# Shaping a helical minibinder to a DUF2591 protein

A histidine on a loop, close to a methionine and a tryptophan on the flanking strands, marked the site on this target, a DUF2591 domain-containing protein from Paraburkholderia. All structures and outcomes here were computed, with each verdict coming from a predicted interface and none from an experiment.

Target sequence: MNVVELTGADLDYWVARAEGYDAEVIAMHGWRYCRIDVPYHGYQVYEPTQNEMLAARIMQKHFYTVGPAPLEDQNEHGGALRVWMAEAQMNPGFHGLCKADSPWVAICRLRVAEAFWGR

Starting 77-residue binder: MYEEMRRRLARALKRSVRKALRAGGLSFEESFDAVFAAFREEFYKLGYSSEDMSMLVEVGDEVYRELKAEEERRRGR

Predicted structure:
Amino acid sequence: MNVVELTGADLDYWVARAEGYDAEVIAMHGWRYCRIDVPYHGYQVYEPTQNEMLAARIMQKHFYTVGPAPLEDQNEHGGALRVWMAEAQMNPGFHGLCKADSPWVAICRLRVAEAFWGR
Amino acid sequence: MYEEMRRRLARALKRSVRKALRAGGLSFEESFDAVFAAFREEFYKLGYSSEDMSMLVEVGDEVYRELKAEEERRRGR
């Protein structure tokens, strides 16, 4: 599995696994989504790639930095800034960064890389 | 109050799917999937909570089963 290309429900699933949740990907009505089993509360949709509150909590918990990627990583001839970068600078055992077209996806990729593919 | 929100969502979803079916050109499954995708997009635009999206999933599944049963009764008779 290539973490730099993970997206959607599959990325959500691996983030849930990294955070210690009992998770599964469900397919229904032309849509795939991740859900977690929360003790005493049942199943809940888990989409940190789409839910900024969840992504922000992950960033805070793991002390990531998030911001626009350097200009070199943007389209050289385009005016649009489209690439985001998340970086684990404060974690002495892991120094990594992940990029995506969304800050939430970048955070999620970084979390999975740290937990499972780190170093 | 939460139950009222669920009922309003269910009514809105059912109305939208029935409208899509009357317009024709798509199967039941295609019509439902298209309408449900549109509802999901609105939730994404409005900044949903995990609880809100879970409600949409539950309501979507309930409405699907109800409308599918209606469709089968009408076509099977």
């Amino acid at each position: 599995m290539n973490v730099v290309e993970l997206t959607g429900a599959d990325l959500d699933y691996w983030v849930a696994r990294a955070e210690g949740y009992d998770a599964e990907v469900i397919a229904m009505h032309g849509w795939r989504y991740c859900r977690i089993d929360v003790p005493y509360h049942g199943y809940q949709v888990y989409e940190p790639t789409q839910n900024e509150m969840l992504a922000a909590r992950i960033m805070q918990k793991h002390f990531y930095t998030v911001g626009p990627a350097p200009l070199e990583d943007q389209n050289e001839h385009g005016g649009a800034l489209r690439v985001w970068m998340a970086e684990a600078q404060m974690n002495p055992g892991f120094h990594g960064l992940c990029k995506a077209d969304s800050p939430w996806v970048a955070i999620c990729r970084l979390r999975v890389a740290e937990a499972f593919w780190g170093r | 109050m939460y139950e009222e929100m669920r009922r309003r969502l269910a009514r809105a979803l059912k109305r939208s799917v029935r409208k899509a079916l009357r317009a024709g050109g798509l199967s039941f499954e295609e019509s439902f999937d298209a309408v449900f995708a549109a509802f999901r997009e609105e939730f994404y635009k409005l900044g949903y909570s995990s609880e809100d999206m879970s409600m949409l999933v539950e309501v979507g599944d309930e409405v699907y089963r109800e409308l599918k049963a209606e469709e089968e009764r009408r076509r099977g008779r």

The binder's second and third helices lay against the target's Met28, His29 and Trp31 and a neighbouring stretch from Val45 to Asn51. Every change was to the binder, and each variant was built on, and compared with, the best design so far.

## Changes at Phe32, Phe36, Ser50 and Tyr64

The first variant had leucine in place of Phe32, isoleucine in place of Phe36, glutamate in place of Ser50 and phenylalanine in place of Tyr64. Phe32 and Tyr64 had rested on target His29 and Phe36 on target Trp31, while Ser50 hydrogen-bonded to target Asn51. Predicted affinity fell, and no reliable pose emerged. Lost aromatic packing may have contributed.

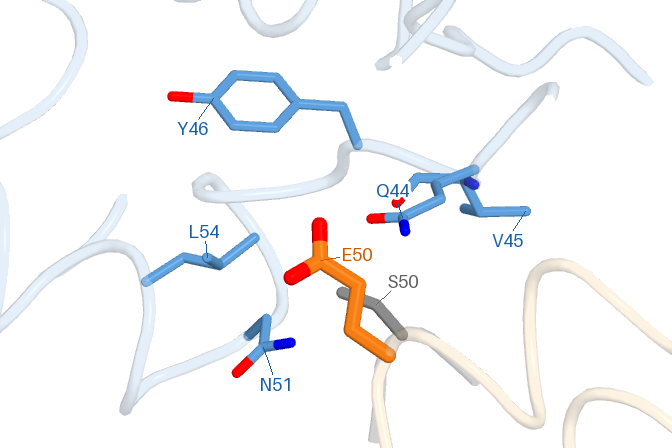
Glutamate in place of Ser50 near target Val45 and Asn51, with the old side chain gray, the new one orange and target residues blue. In every panel, a dashed line is a polar contact in that particular model; the discussion ignores those that don't recur across predictions.

## Alanine in place of Phe32

This change alone removed a second-helix ring lying against target His29. The modelled interaction got weaker and the binder's placement became uncertain. A methyl group probably could not span the gap to the histidine.

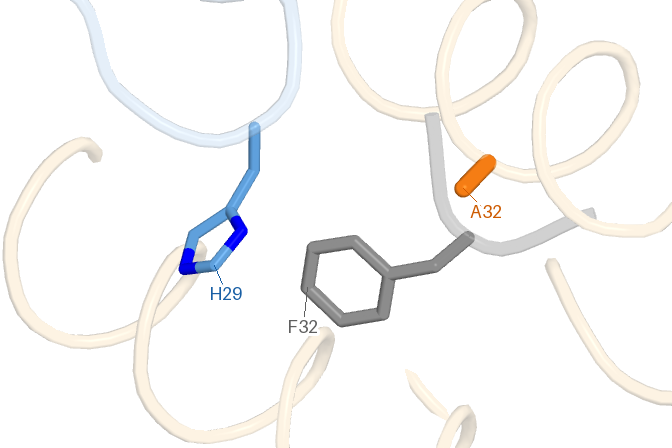
Alanine in place of Phe32, with target His29.

## Changes at Asp33, Tyr44, Tyr48 and Ser54

Histidine went in place of Asp33, asparagine in place of Tyr44, glutamine in place of Tyr48 and valine in place of Ser54. On the target, Asp33 had touched His29, both tyrosines had hydrogen-bonded to Glu47, and Ser54 had bonded to the Val45 backbone. The set was predicted to impair binding and left the docking unresolved. Valine lacks serine's hydroxyl, one of several possible causes.

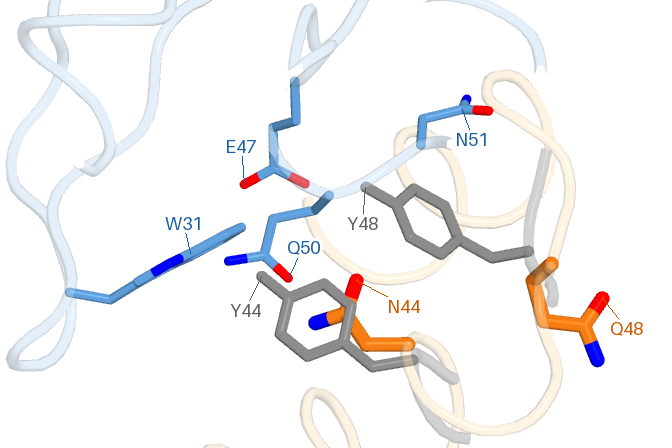
Asparagine in place of Tyr44 and glutamine in place of Tyr48, overlaid on the earlier pose near target Glu47, Gln50 and Asn51.

## Changes at Asp33, Tyr48 and Asp61

Next came glutamate in place of Asp33, phenylalanine in place of Tyr48 and glutamine in place of Asp61. Asp33 had touched target His29 and Tyr48 had bonded to target Glu47, while Asp61 met target Met28 and hydrogen-bonded to His29. These changes were expected to reduce affinity, and gave no dependable pose. Longer side chains may have fitted poorly around the histidine.

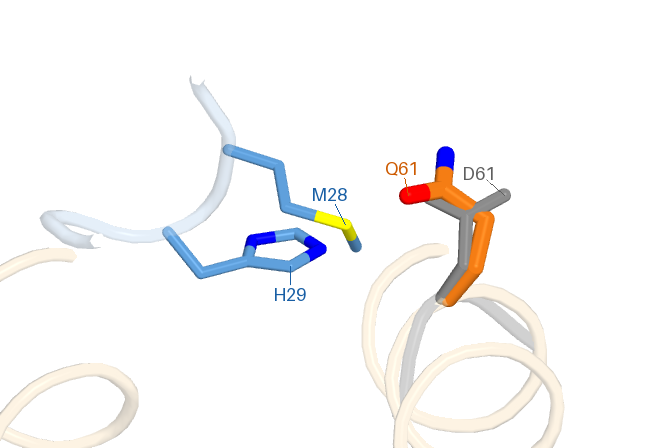
Glutamine in place of Asp61, overlaid on the earlier pose beside target Met28 and His29.

## Changes at Phe36, Arg40 and Tyr64

This variant carried histidine in place of Phe36 and tryptophan in place of Arg40, both neighbours of target Trp31, plus arginine in place of Tyr64 at target His29. Predicted affinity dropped, with no clear arrangement of the chains. Disturbed packing around the target's tryptophan was one plausible explanation.

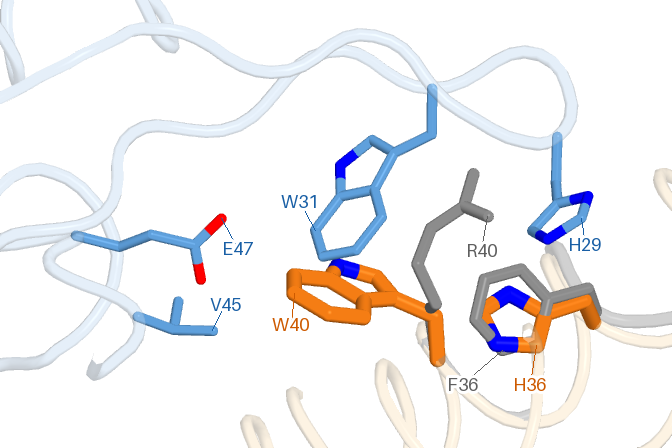
Tryptophan in place of Arg40 and histidine in place of Phe36, overlaid on the earlier pose near target His29 and Trp31.

## Alanine in place of Tyr48

Tyr48, in the loop between the contacting helices, had hydrogen-bonded to target Glu47. With alanine there, the modelled interaction got stronger, and the change was kept. Ala48 only grazed target Asn51, so new contacts did not explain the gain. Perhaps the bulky ring had hindered the helices' seating.

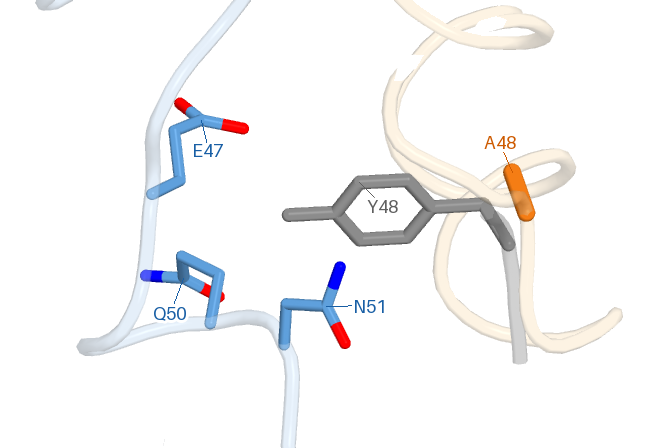
Alanine in place of Tyr48, with target Glu47, Gln50 and Asn51.

## Arginine in place of Phe32

A flexible, charged chain replaced the ring against target His29. This was predicted to impair binding, and the pose became doubtful. Since both alanine and arginine fell short, the position seemed to need more than length.

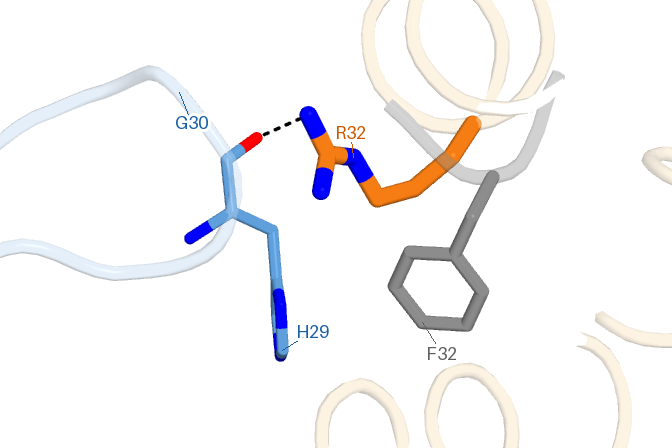
Arginine in place of Phe32, with target His29 and Gly30.

## Histidine in place of Tyr64

Tyr64 had leaned on target His29 from the third helix. With histidine, predicted affinity was essentially unchanged, and the tyrosine stayed. The smaller ring made the same contact, suggesting that either would serve.

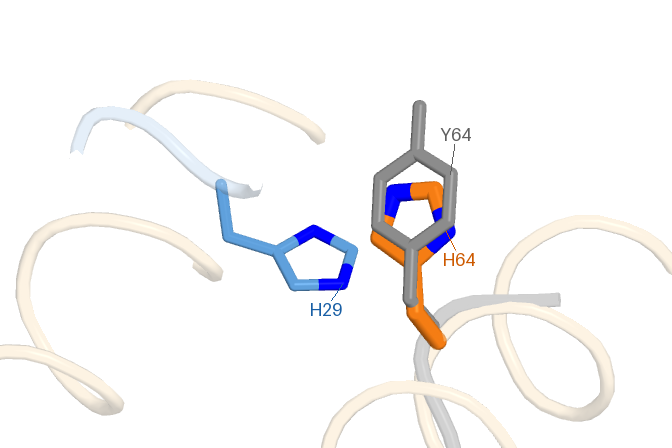
Histidine in place of Tyr64, with target His29.

## Changes at Asp33, Val57 and Asp61

Tyrosine went in place of Asp33, lysine in place of Val57 and asparagine in place of Asp61. Both aspartates had met target His29, and Val57 had nestled among target Met28, Trp31 and Tyr33. Predicted affinity fell steeply, and no credible pose remained. Burying lysine in that hydrophobic patch was a likely cost, though it was never tested alone.

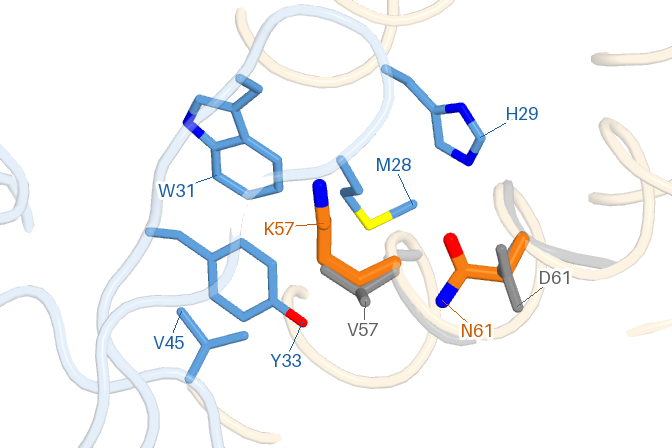
Lysine in place of Val57 and asparagine in place of Asp61, overlaid on the earlier pose near target Met28, His29, Trp31 and Tyr33.

## Histidine in place of Tyr44

Tyr44 had lain against target Glu47 and Gln50, hydrogen-bonding to the glutamate. The modelled interaction held about steady with histidine, which was not adopted. His44 bonded to both residues, and binder Phe36 reached target His29. Reduced packing on the glutamate may have offset those additions.

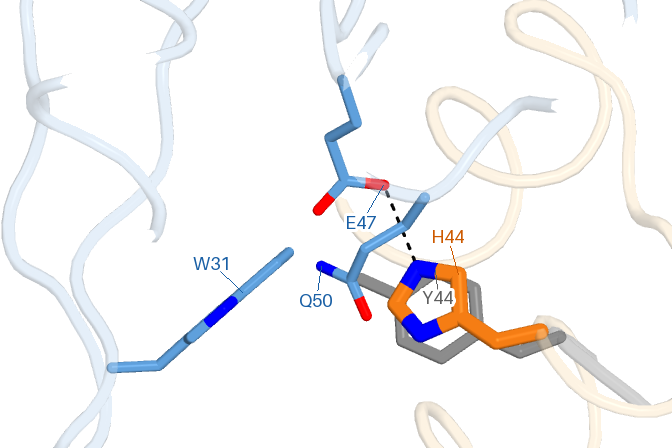
Histidine in place of Tyr44, with target Trp31, Glu47 and Gln50.

## Changes at Tyr44, Lys45, Ser54 and Tyr64

Histidine in place of both Tyr44 and Tyr64 was combined with arginine in place of Lys45 and threonine in place of Ser54. The tyrosines had contacted target Glu47, Gln50 and His29, Ser54 had bonded to the target's Val45 backbone, and Lys45 had no lasting partner. The combination was expected to enhance affinity and became the best design so far.

The histidines made the contacts seen when each was tried alone, and Arg45 found no steady partner. Thr54 preserved the backbone bond while adding a methyl group. That might have snugged the fit, but no single change could be credited.

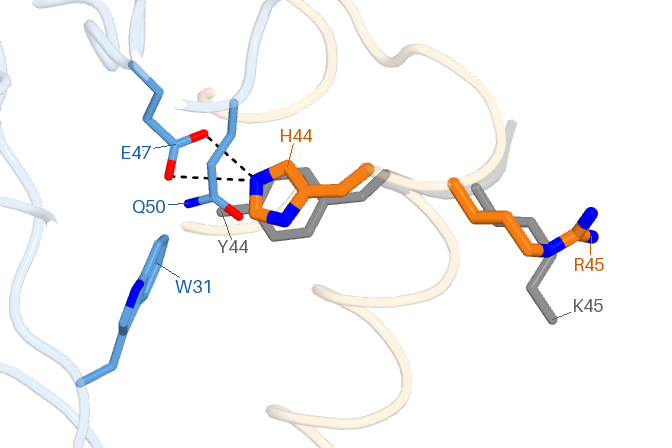
Histidine in place of Tyr44 and arginine in place of Lys45, with target Trp31, Glu47 and Gln50.

## Changes at Asp33, Arg40 and Asp61

Asparagine went in place of both Asp33 and Asp61, and histidine in place of Arg40. These had touched target His29, Met28 and Trp31, respectively. The modelled interaction got much weaker. Asn33 gained a hydrogen bond to the target's His29 backbone and His40 one to target Glu47, but binder Phe32 and Phe36 both left His29, and binder His44 lost its bond to target Gln50. The new bonds apparently could not make up for these losses.

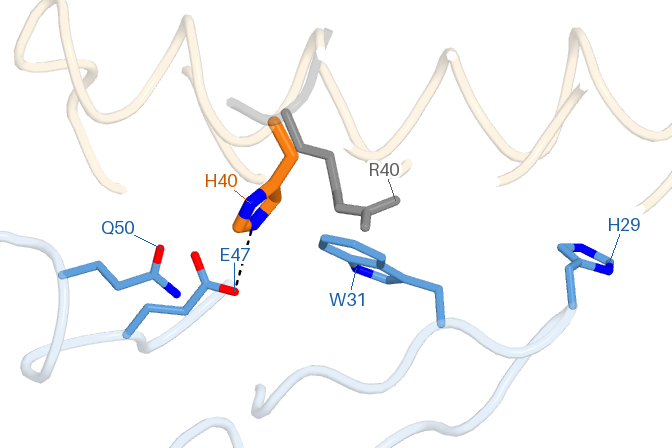
Histidine in place of Arg40, with target His29, Trp31, Glu47 and Gln50.

## Changes at Phe36, Arg40 and Gly60

This variant placed tyrosine in place of both Phe36 and Arg40, and isoleucine in place of Gly60. Phe36 had spanned target His29 and Trp31, Arg40 had rested on that tryptophan, and Gly60 had skimmed the histidine. A large loss of affinity was predicted, with the docking undefined. The added bulk may have crowded the target's loop.

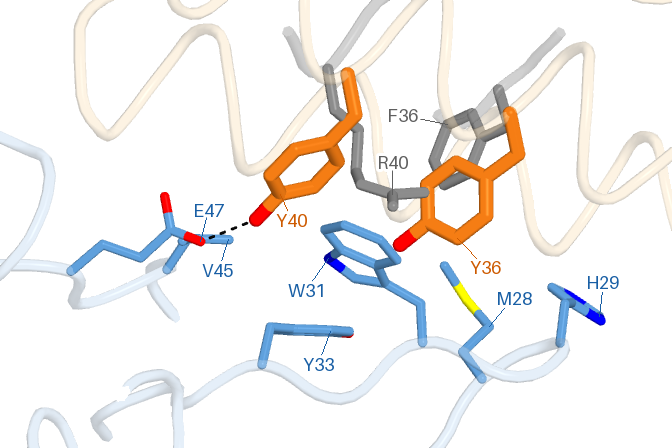
Tyrosine in place of Phe36 and Arg40, near target Met28, His29 and Trp31.

## Changes at Ala48, Met53 and His64

Tyrosine returned in place of Ala48 and His64, alongside leucine in place of Met53. Ala48 had brushed target Asn51, His64 had met target His29, and Met53 had covered target Val45. This was predicted to impair binding severely and yielded no trustworthy pose. Undoing the alanine probably contributed, and branched leucine may also have fitted less well than methionine.

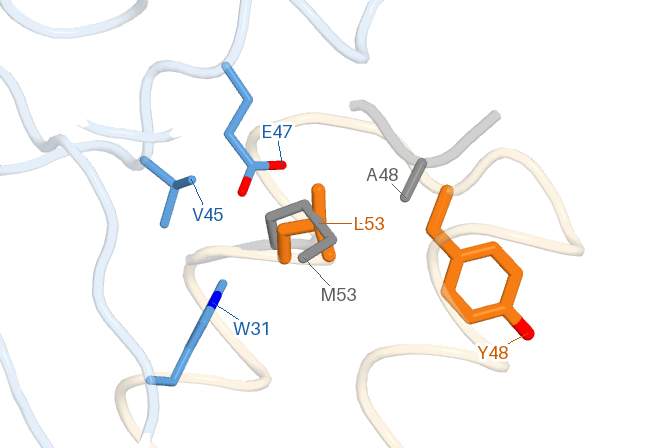
Leucine in place of Met53 and tyrosine in place of Ala48, with target Trp31, Val45 and Glu47.

## Changes at Met1, Ser31 and His44

Serine went in place of Met1, threonine in place of Ser31 and tyrosine in place of His44. Only His44 had made steady contact, bonding to target Glu47 and Gln50. Predicted affinity rose, and all three changes were carried forward. Tyr44 gave up the glutamine bond but lay against both residues, while Ser1 and Thr31 stayed off the interface. The two rings had earlier been about equivalent, so the contacts left this gain unexplained.

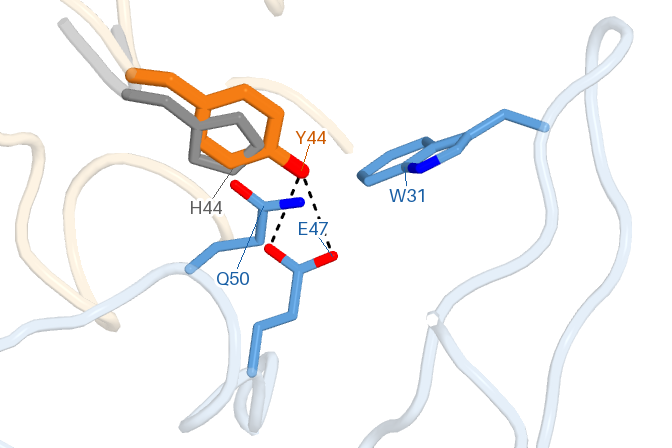
Tyrosine in place of His44, with target Trp31, Glu47 and Gln50.

## Changes at Phe32, Arg40, Tyr44 and Met53

The changes were tyrosine in place of Phe32, glutamine in place of Arg40, leucine in place of Tyr44 and proline in place of Met53. On the target, Phe32 had touched His29, Arg40 Trp31, Tyr44 Glu47 and Gln50, and Met53 Trp31 and Val45. Predicted affinity fell sharply, and the chains found no settled arrangement. Proline may have distorted the third helix, and leucine could not hydrogen-bond to the glutamate.

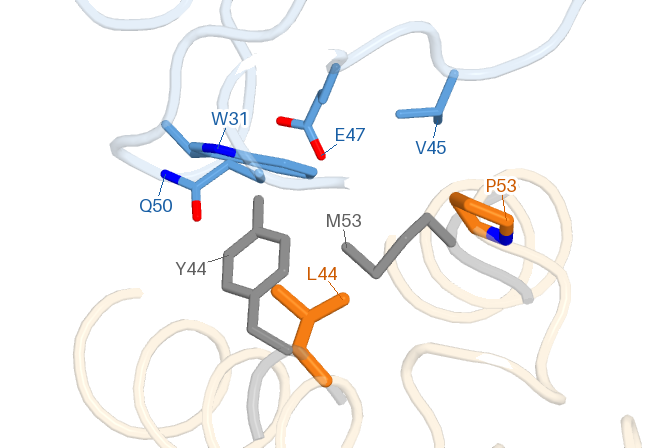
Leucine in place of Tyr44 and proline in place of Met53, overlaid on the earlier pose near target Trp31, Val45, Glu47 and Gln50.

## Alanine in place of Gly60

Gly60, in the third helix, had made only glancing contact with target His29. Alanine was predicted to improve binding and was retained. It lightly touched target Met28 as well, although binder Met53 drew away from target Trp31. The methyl group probably steadied the helix or filled a small gap.

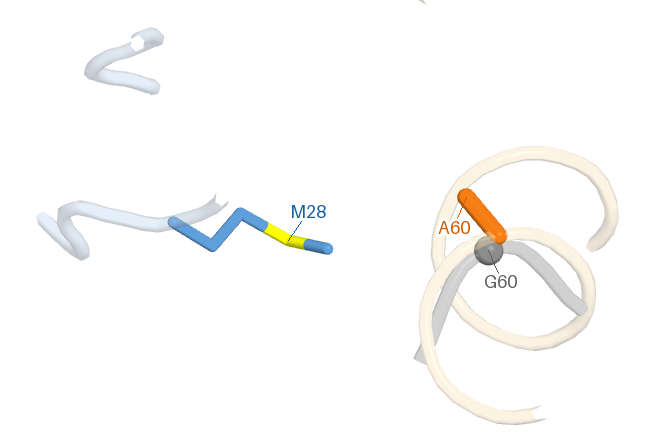
Alanine in place of Gly60, with target Met28.

## Methionine in place of Phe32

A flexible hydrophobic chain replaced the ring on target His29. The modelled interaction got far weaker, and Met32 held no steady target contact. Together with the alanine and arginine results, this suggested that the histidine favored a flat aromatic partner here.

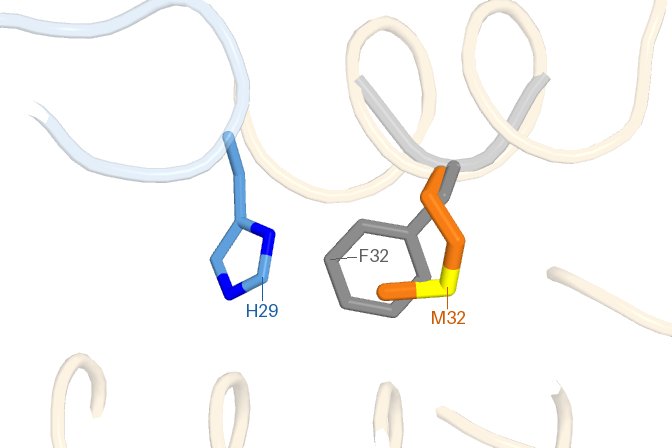
Methionine in place of Phe32, with target His29.

## The resulting design and what the target favors

The best design overall was the variant that introduced Ala60, which also carried Ser1, Thr31, Arg45, Ala48, Thr54 and His64. Its interface was confidently modelled, and its predicted affinity was far above the start's.

Final sequence: SYEEMRRRLARALKRSVRKALRAGGLSFEETFDAVFAAFREEFYRLGASSEDMTMLVEVADEVHRELKAEEERRRGR

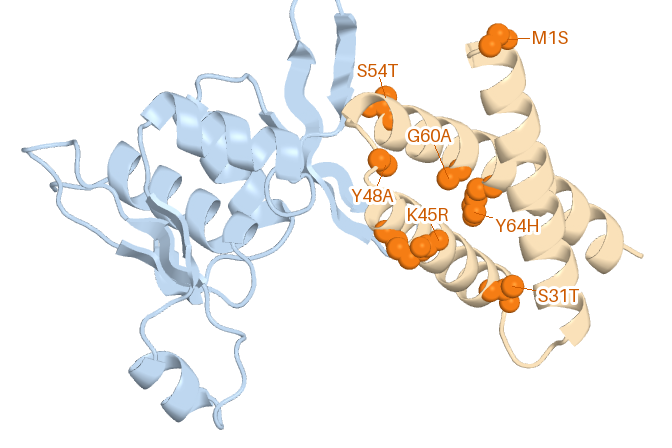
The final complex, with the target pale blue, the binder pale orange and side chains that differ from the start as orange spheres.

The predictions favored surrounding target His29 with binder Phe32, Phe36, Asp33, Asp61 and either histidine or tyrosine at 64. Phenylalanine at 32 had the clearest support. Binder Phe36 and Arg40 covered target Trp31, while small, hydrophobic Val57 sat among target Met28, Trp31, Tyr33 and Val45. Binder Met53 also rested on that valine, whose backbone bonded to the hydroxyl-bearing Ser50 and Thr54. Binder position 44 suited a ring able to hydrogen-bond to target Glu47, and alanine was preferred at both 48 and 60.

The predictions argued against non-aromatic residues at binder position 32 and tyrosine at 48. Less certainly, because these came only in combinations, they disfavored replacing Asp33, Phe36, Arg40, Met53 or Asp61, putting a charge at 57, or adding a large side chain at 60.